Nanobody variants against a nuclear transport factor 2 family protein

The surface this nanobody covers is a patchwork of strands, a stretch of helix and several loops, where aromatic and aliphatic side chains lie among polar and charged ones. It belongs to a nuclear transport factor 2 family protein from Herbidospora.

The target sequence is: MDFIELTERAWKANREGDASFYDAYLTDDPVAISPWGVETDRAAILRTFAENENPYTRTDQSEHRVVRLSDTSVVHTARVEIDSERGTMVVHATTTMVLDSSGAWRAAVFQITPVA

The starting nanobody is: EVQLVESGGGLVQPGGSLTLSCAASGFSVSPYYMAWYRQAPGKKRELVAGINVGGSTIYMDSVKGRFTISRDNAKNSVYLQMNSLRAEDTAVYYCAAASNWFVLTPEEFNYWGQGTLVTVSS

This is the structural model for those sequences.
């Protein structure tokens, strides 16, 4: 599995407000962590991707790391430079992905840390 | 037309309490991260409290234990309960909404209210 390519697809779906991608990509009980705190309401997480009124126009990943925890679990980290109409921001993003019974890799935990 | 309208500001004595309300119209607050900011004369606008979509909250250190943010999605409203008020809490308080759950900078907030003045006078 090319985990870097998978996260590139996820960021593209974020830019495009593609809730269908995230509905398939997120596990049943996902956890999203940001300076806003911990979000565990799956429907709320999906709405932030579909109903973002300041959509991202560019998301550039760099400094990729892939940490394989087991045959069925991986952590990806990257630095992400994000453009929107309101400006540019940089985050460090961590995605914990698990292999489901259908052979699909899904995001279980997603966390960001803003870089000043 | 999208609006956030704050109310409940006023003059209060130190140690007193006040409840601010923020009513949204033209959009639903349900999918939004909501926050209260404040700005005192000659100072930068600063985050006071935030509440995510699922109800988890954050507070600046100086208001922890004294202020409580809450949301009522059915009433399309957000509240700030302010207890044990101090002179340094004097400011214009602003309600804000963000669709971006990643960051708390003012630039990431989609909508802002006009503000409501809170004056804590000794």
């Amino acid at each position: 599995m090319d985990f870097i390519e998978l996260t590139e697809r996820a960021w593209k779906a974020n830019r495009e407000g593609d809730a269908s991608f995230y509905d398939a990509y997120l596990t049943d009980d996902p956890v999203a962590i940001s300076p806003w705190g911990v979000e565990t309401d799956r429907a709320a997480i999906l709405r932030t991707f579909a109903e973002n009124e300041n959509p991202y126009t560019r998301t550039d990943q760099s400094e990729h790391r892939v940490v394989r925890l087991s045959d069925t679990s991986v952590v990806h980290t990257a630095r992400v430079e994000i453009d929107s109409e309101r400006g540019t921001m940089v985050v460090h993003a961590t995605t914990t992905m698990v292999l489901d019974s259908s052979g699909a890799w899904r995001a279980a935990v997603f966390q960001i840390t803003p870089v000043a | 037309e999208v609006q956030l309208v704050e109310s409940g500001g006023g003059l209060v004595q130190p140690g007193g309490s006040l409840t601010l309300s923020c009513a949204a119209s033209g959009f639903s607050v349900s999918p939004y991260y909501m926050a209260w900011y404040r700005q005192a004369p000659g100072k930068k606008r600063e985050l006071v409290a935030g509440i995510n979509v699922g109800g988890s909250t954050i507070y600046m250190d100086s208001v922890k234990g004294r202020f409580t943010i809450s949301r009522d999605n059915a009433k399309n409203s957000v509240y700030l309960q302010m207890n044990s008020l101090r002179a340094e809490d004097t400011a214009v308080y602003y309600c804000a909404a963000a669709s971006n759950w990643f960051v708390l900078t003012p630039e990431e907030f989609n909508y802002w209210g006009q503000g409501t003045l809170v004056t804590v006078s000794s």

Every structure here is a computed model, and every binding outcome is a prediction rather than a measurement. A script makes each candidate from the best design so far, the incumbent. Residues are numbered sequentially along each chain, not by an antibody scheme, and CDR1, CDR2 and CDR3 are the nanobody's binding loops.

Candidate 1. Following S99H in CDR3, the complex shows impaired predicted binding. The binder's Ser99 hydrogen-bonds to target Asn52 and the backbone of target Glu53. Histidine yields no reliable pose, so a poor fit of its ring against this loop is only a guess. Serine stays.

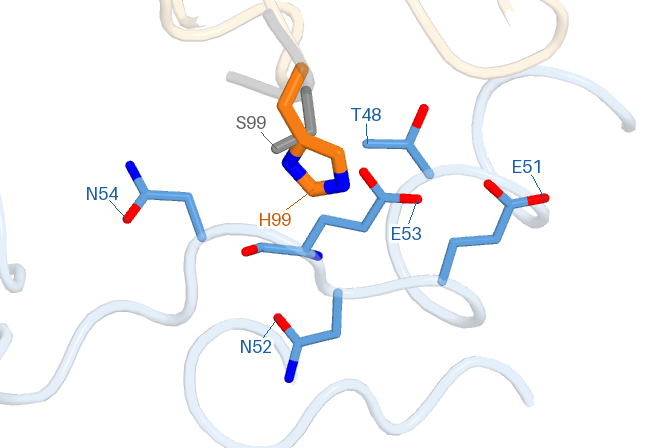
S99H beside target Glu51, Asn52 and Glu53, with the old side chain in gray, the new one in orange and target residues in blue. Only one of the repeated predictions is pictured each time, with dashes for its possible hydrogen bonds; a bond that most other predictions lack is treated as absent in the text.

Candidate 2. Judged against the incumbent, G54K in CDR2 confers diminished binding in the model. The binder's Gly54 makes a backbone hydrogen bond to target Glu39. Lysine might seem a natural partner for this acidic loop, but the complex is too uncertain to show where it goes, and the replacement is dropped.

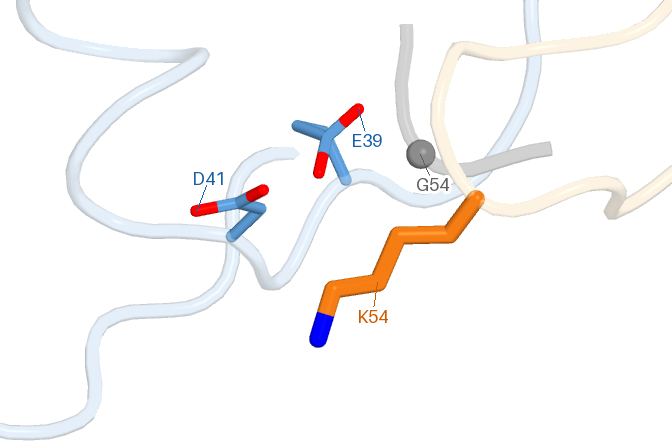
G54K near target Glu39 and Asp41.

Candidate 3. In the prediction, S99N appears to be about neutral. Asparagine only grazes target Asn52 and Glu53, where serine makes hydrogen bonds. Losing those bonds costs little, which suggests they contribute little. The incumbent is unchanged.

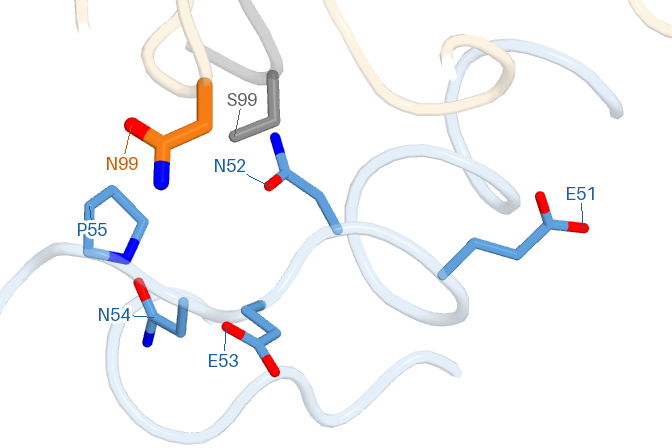
S99N alongside the target stretch from Glu51 to Pro55.

Candidate 4. Should the binder carry W101F in CDR3, its affinity is expected to rise. Tryptophan rests against target Ala32, Ile33, Ser34, Thr48 and Phe110, with a backbone hydrogen bond to Ser34. Phenylalanine gives up Phe110 but keeps the rest, adding the target stretch from Trp36 to Glu39 and a backbone bond to Thr48. Next door, binder Phe102 reaches target Phe49. The smaller ring seems to settle more closely against the strands, and this candidate becomes the incumbent.

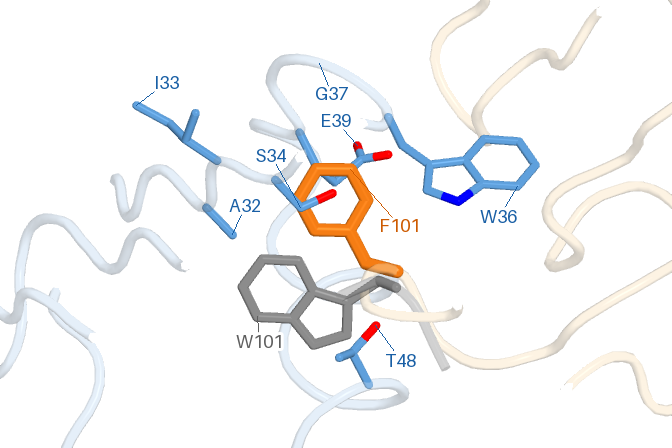
W101F among target Ala32, Ile33, Ser34, Trp36 and Thr48.

Candidate 5. Carrying G54S, the binder is predicted to attach more firmly. In the incumbent, Gly54 hardly meets target Glu39. Serine hydrogen-bonds to that residue through both backbone and side chain, and also bonds to target Thr40 and the backbones of Thr40 and Asp41. A short hydroxyl side chain apparently suits this polar loop in a way that long lysine does not. G54S is kept.

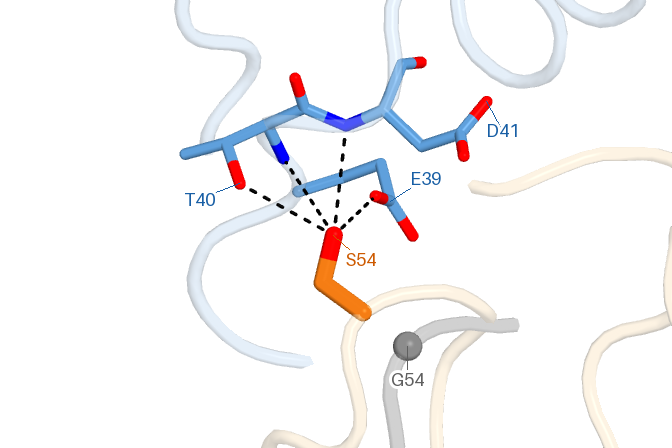
G54S with target Glu39, Thr40 and Asp41.

Candidate 6. Y33K in CDR1 is evaluated for its effect on binding, and the computed call is strongly unfavorable. Tyrosine lies against target Trp36 and Glu39, while lysine retains only Trp36. Binder Val53 and Ser54 also lose their hold on target Asp41, and binder Pro31 loses its backbone bond to target Arg47. Partly burying a charge here may be the cost. The incumbent stands.

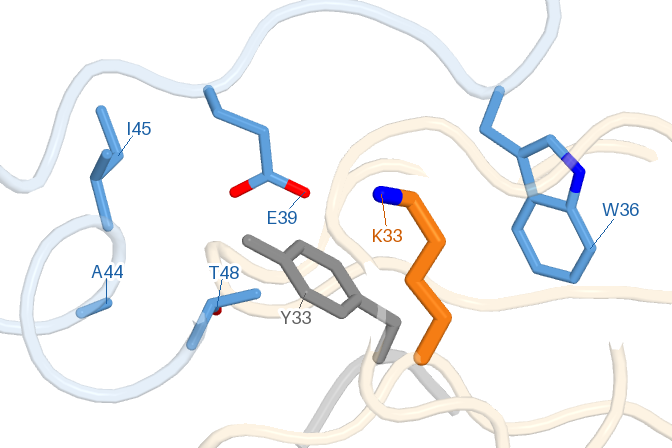
Y33K near target Trp36, Glu39 and Thr48.

Candidate 7. Following F102Y in CDR3, the modeled complex shows weaker binding. Phenylalanine occupies a largely hydrophobic site formed by target Ser34, Thr48, Phe49, Phe110 and Ile112. Tyrosine leaves Ser34 and Thr48, reaches target Trp11, Tyr56 and Met89, and hydrogen-bonds to Asn14. Meanwhile, binder Pro31 and Val53 lose backbone bonds to the target. Accommodating the hydroxyl may shift the binder at the expense of its other loops. Phenylalanine stays.

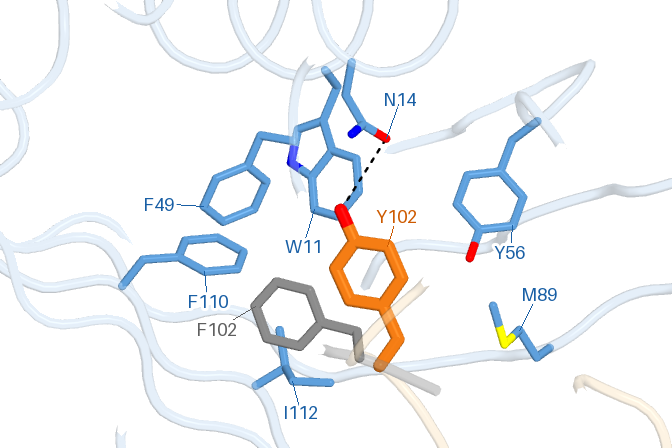
F102Y among target Asn14, Phe49, Tyr56, Phe110 and Ile112.

Candidate 8. Judged against the incumbent, N52W in CDR2 greatly diminishes predicted binding. The binder's Asn52 hydrogen-bonds to the backbone of target Val38. Tryptophan may be too bulky to sit so near that strand, though there is no trustworthy pose to confirm it. The replacement is discarded.

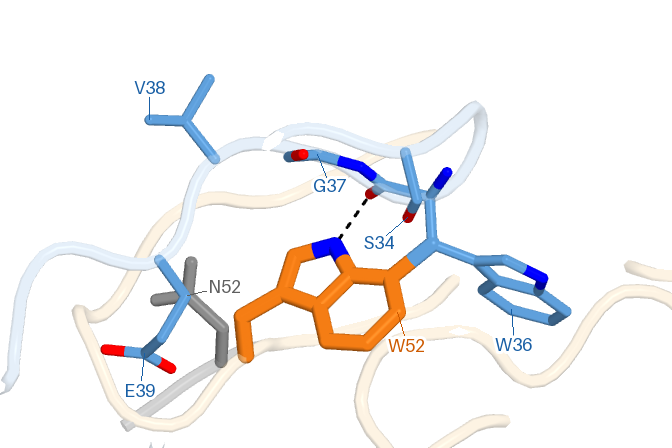
N52W beside target Trp36, Gly37, Val38 and Glu39.

Candidate 9. In the model, V103P with N110D, both in CDR3, appears to compromise binding severely. Proline keeps valine's backbone bond to target Trp36 and also leans on that residue. Aspartate trades asparagine's hydrogen bond to target Glu53 for one to Asn54 and a salt bridge with Arg86. These local contacts look reasonable and do not explain the drop, although binder Pro31, Val53 and Phe101 lose contacts elsewhere. Neither replacement can be blamed alone, and the pair is set aside.

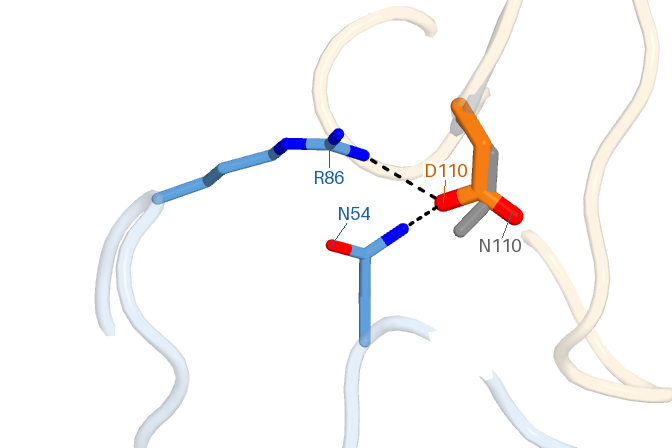
N110D near target Asn54 and Arg86, with the old binder laid onto the new pose.

Candidate 10. Should the binder carry N52I and N110D, its affinity is predicted to rise. Isoleucine exchanges the hydrogen bond to target Val38 for packing against Trp36 and Glu39. Binder Asp110 again bridges to target Arg86, though it sits near the like-charged Glu53, which now hydrogen-bonds to binder Tyr111. Nonpolar cover for Trp36 and the salt bridge could both help, but their shares cannot be separated. Both replacements go forward.

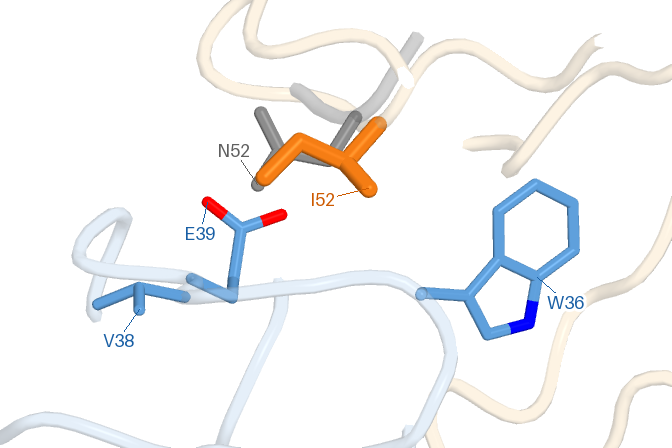
N52I with target Trp36, Val38 and Glu39.

Candidate 11. Carrying Y33L, the binder is expected to hold the target more firmly. Leucine gives up tyrosine's hydrogen bond to target Glu39 but stays against Trp36. The binder's framework Leu47 and CDR3 Val103 now pack against that tryptophan too, while Leu104 leaves it. Set beside the lysine result, this suggests a preference for a compact, uncharged side chain. Y33L joins the incumbent.

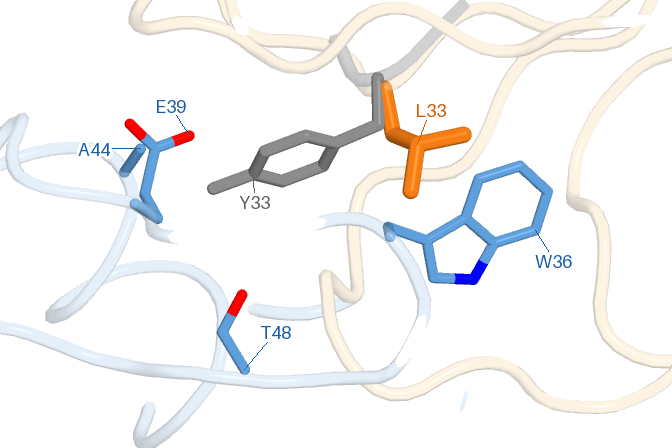
Y33L near target Trp36, Glu39, Ala44 and Thr48.

Candidate 12. G50N in CDR2 and Y111F in CDR3 are evaluated together, and the predicted effect on binding is highly unfavorable. Asparagine presses against target Trp36, which glycine scarcely reaches, and binder Ala35 loses its contact there. Phenylalanine lacks tyrosine's hydrogen bond to target Glu53 and finds no lasting partner. Polar crowding of Trp36, the missing hydroxyl or both could be responsible. Neither replacement is kept.

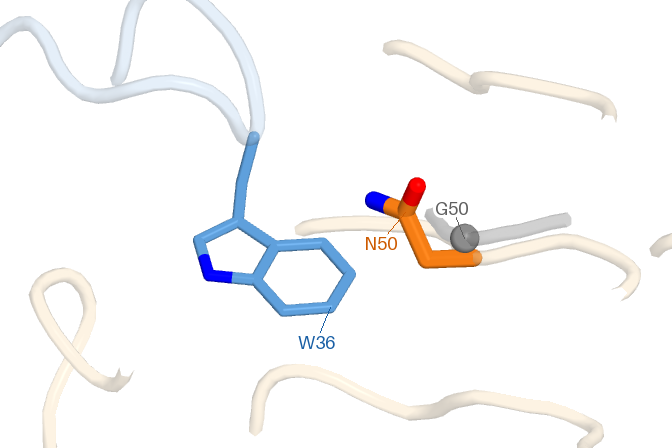
G50N beside target Trp36.

Candidate 13. Following F102I and F109L in CDR3, the complex shows poorer computed binding. Isoleucine keeps target Ser34, Thr48 and Ile112 but loses the rings of Phe49 and Phe110. At binder position 109, leucine gives up target Trp36 and makes a backbone bond to Arg86. Each change removes contact between aromatic residues, a plausible cost that cannot be assigned to just one. Both phenylalanines stay.

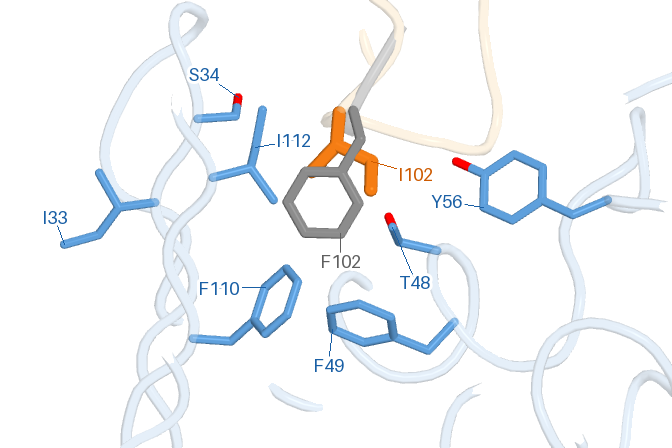
F102I among target Ser34, Thr48, Phe49, Phe110 and Ile112.

Candidate 14. Judged against the incumbent, P31R in CDR1 with S99L in CDR3 confers improved predicted binding. Arginine loses proline's backbone bond to target Arg47 but still lies against it, despite their like charges, and forms a salt bridge with Glu51. Leucine swaps serine's contacts with target Glu53 for packing against Arg47 and Glu51 and a backbone bond to Thr48. Together they seem to grip the helix and adjoining loop better, and they are adopted as a pair.

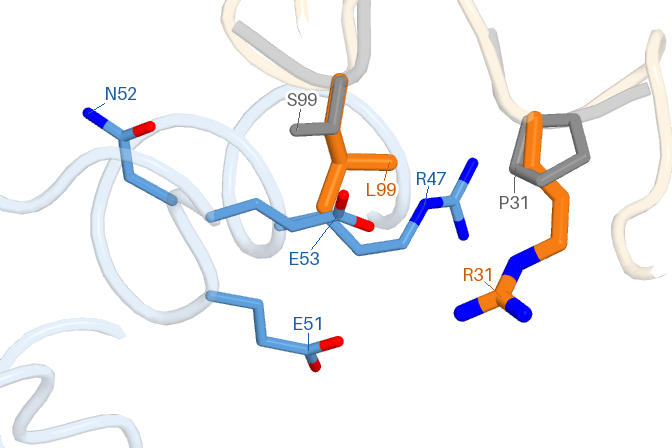
S99L and P31R with target Arg47, Glu51, Asn52 and Glu53.

Candidate 15. In the prediction, D110E appears to compromise binding. Glutamate remains close to the negative charge of target Glu53 but loses aspartate's salt bridge with Arg86, and binder Glu108 loses its backbone bond to that arginine. The extra methylene seems to keep the repulsion while removing what offsets it. Aspartate stays.

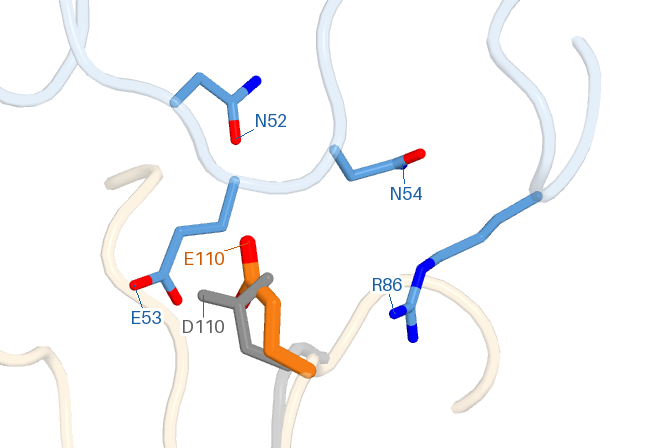
D110E near target Glu53 and Arg86.

Candidate 16. Should the binder carry N100F in CDR3, its affinity is expected to fall sharply. Asparagine touches target Asn52 and hydrogen-bonds to Tyr56. Phenylalanine touches both, plus Thr48, but cannot make that bond. Binder Tyr32 also loses its bond to target Glu53, and binder Phe101 loses its packing against Thr48, so the ring probably disturbs its neighbors. The incumbent stands.

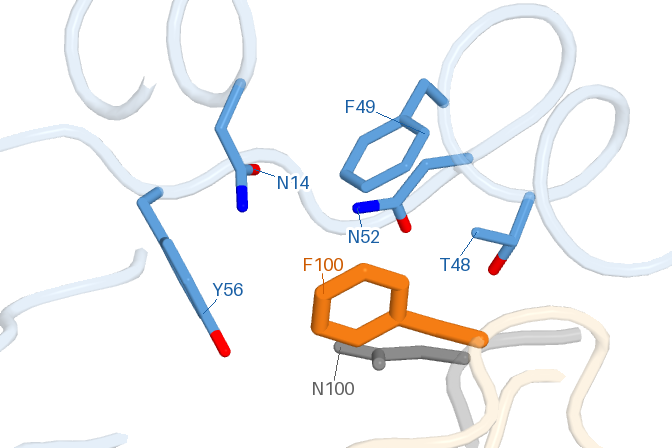
N100F among target Thr48, Asn52 and Tyr56.

The best design overall is candidate 14, which carries P31R, Y33L, N52I, G54S, S99L, W101F and N110D. Its interface is modeled with confidence, and its predicted binding is far better than that of the starting nanobody.

Its sequence is: EVQLVESGGGLVQPGGSLTLSCAASGFSVSRYLMAWYRQAPGKKRELVAGIIVSGSTIYMDSVKGRFTISRDNAKNSVYLQMNSLRAEDTAVYYCAAALNFFVLTPEEFDYWGQGTLVTVSS

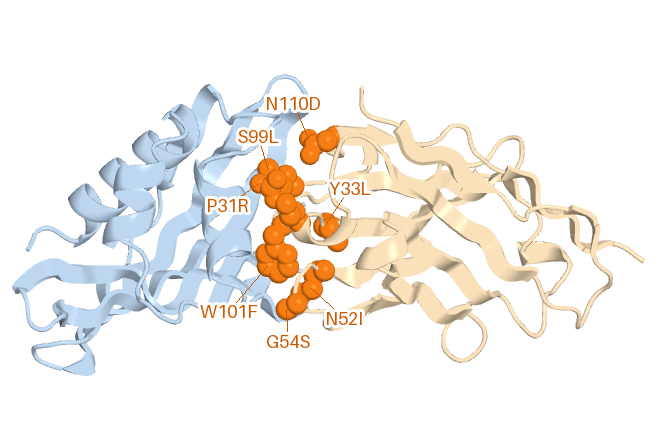
The whole final complex, with the target in pale blue, the binder in pale orange and side chains that differ from the start as orange spheres.

Against this target, the predictions favor a hydrophobic collar around its Trp36, supplied by binder Leu33, Ala35, Leu47, Ile52, Ile58, Val103 and Phe109. They also favor phenylalanine at binder positions 101 and 102, the first lying along the target from Ala32 to Glu39 and the second meeting target Phe49, Phe110 and Ile112.

Around that core, the preferred polar groups have just the reach they need: binder Ser54 for target Glu39, Asn100 for Tyr56, and Asp110 for Arg86. Binder Tyr32 and Tyr111 hydrogen-bond to target Glu53. Binder Arg31 and Leu99 cover target Arg47 and Glu51, although they, like Ile52, are supported only by paired replacements.

On the binder, the predictions argue against lysine at 33 or 54, tryptophan at 52, histidine at 99, phenylalanine at 100, tyrosine at 102 and glutamate at 110. They also disfavor V103P with N110D, G50N with Y111F, and F102I with F109L. A side chain that gains contacts of its own can still lower predicted affinity, so check what its neighbors give up.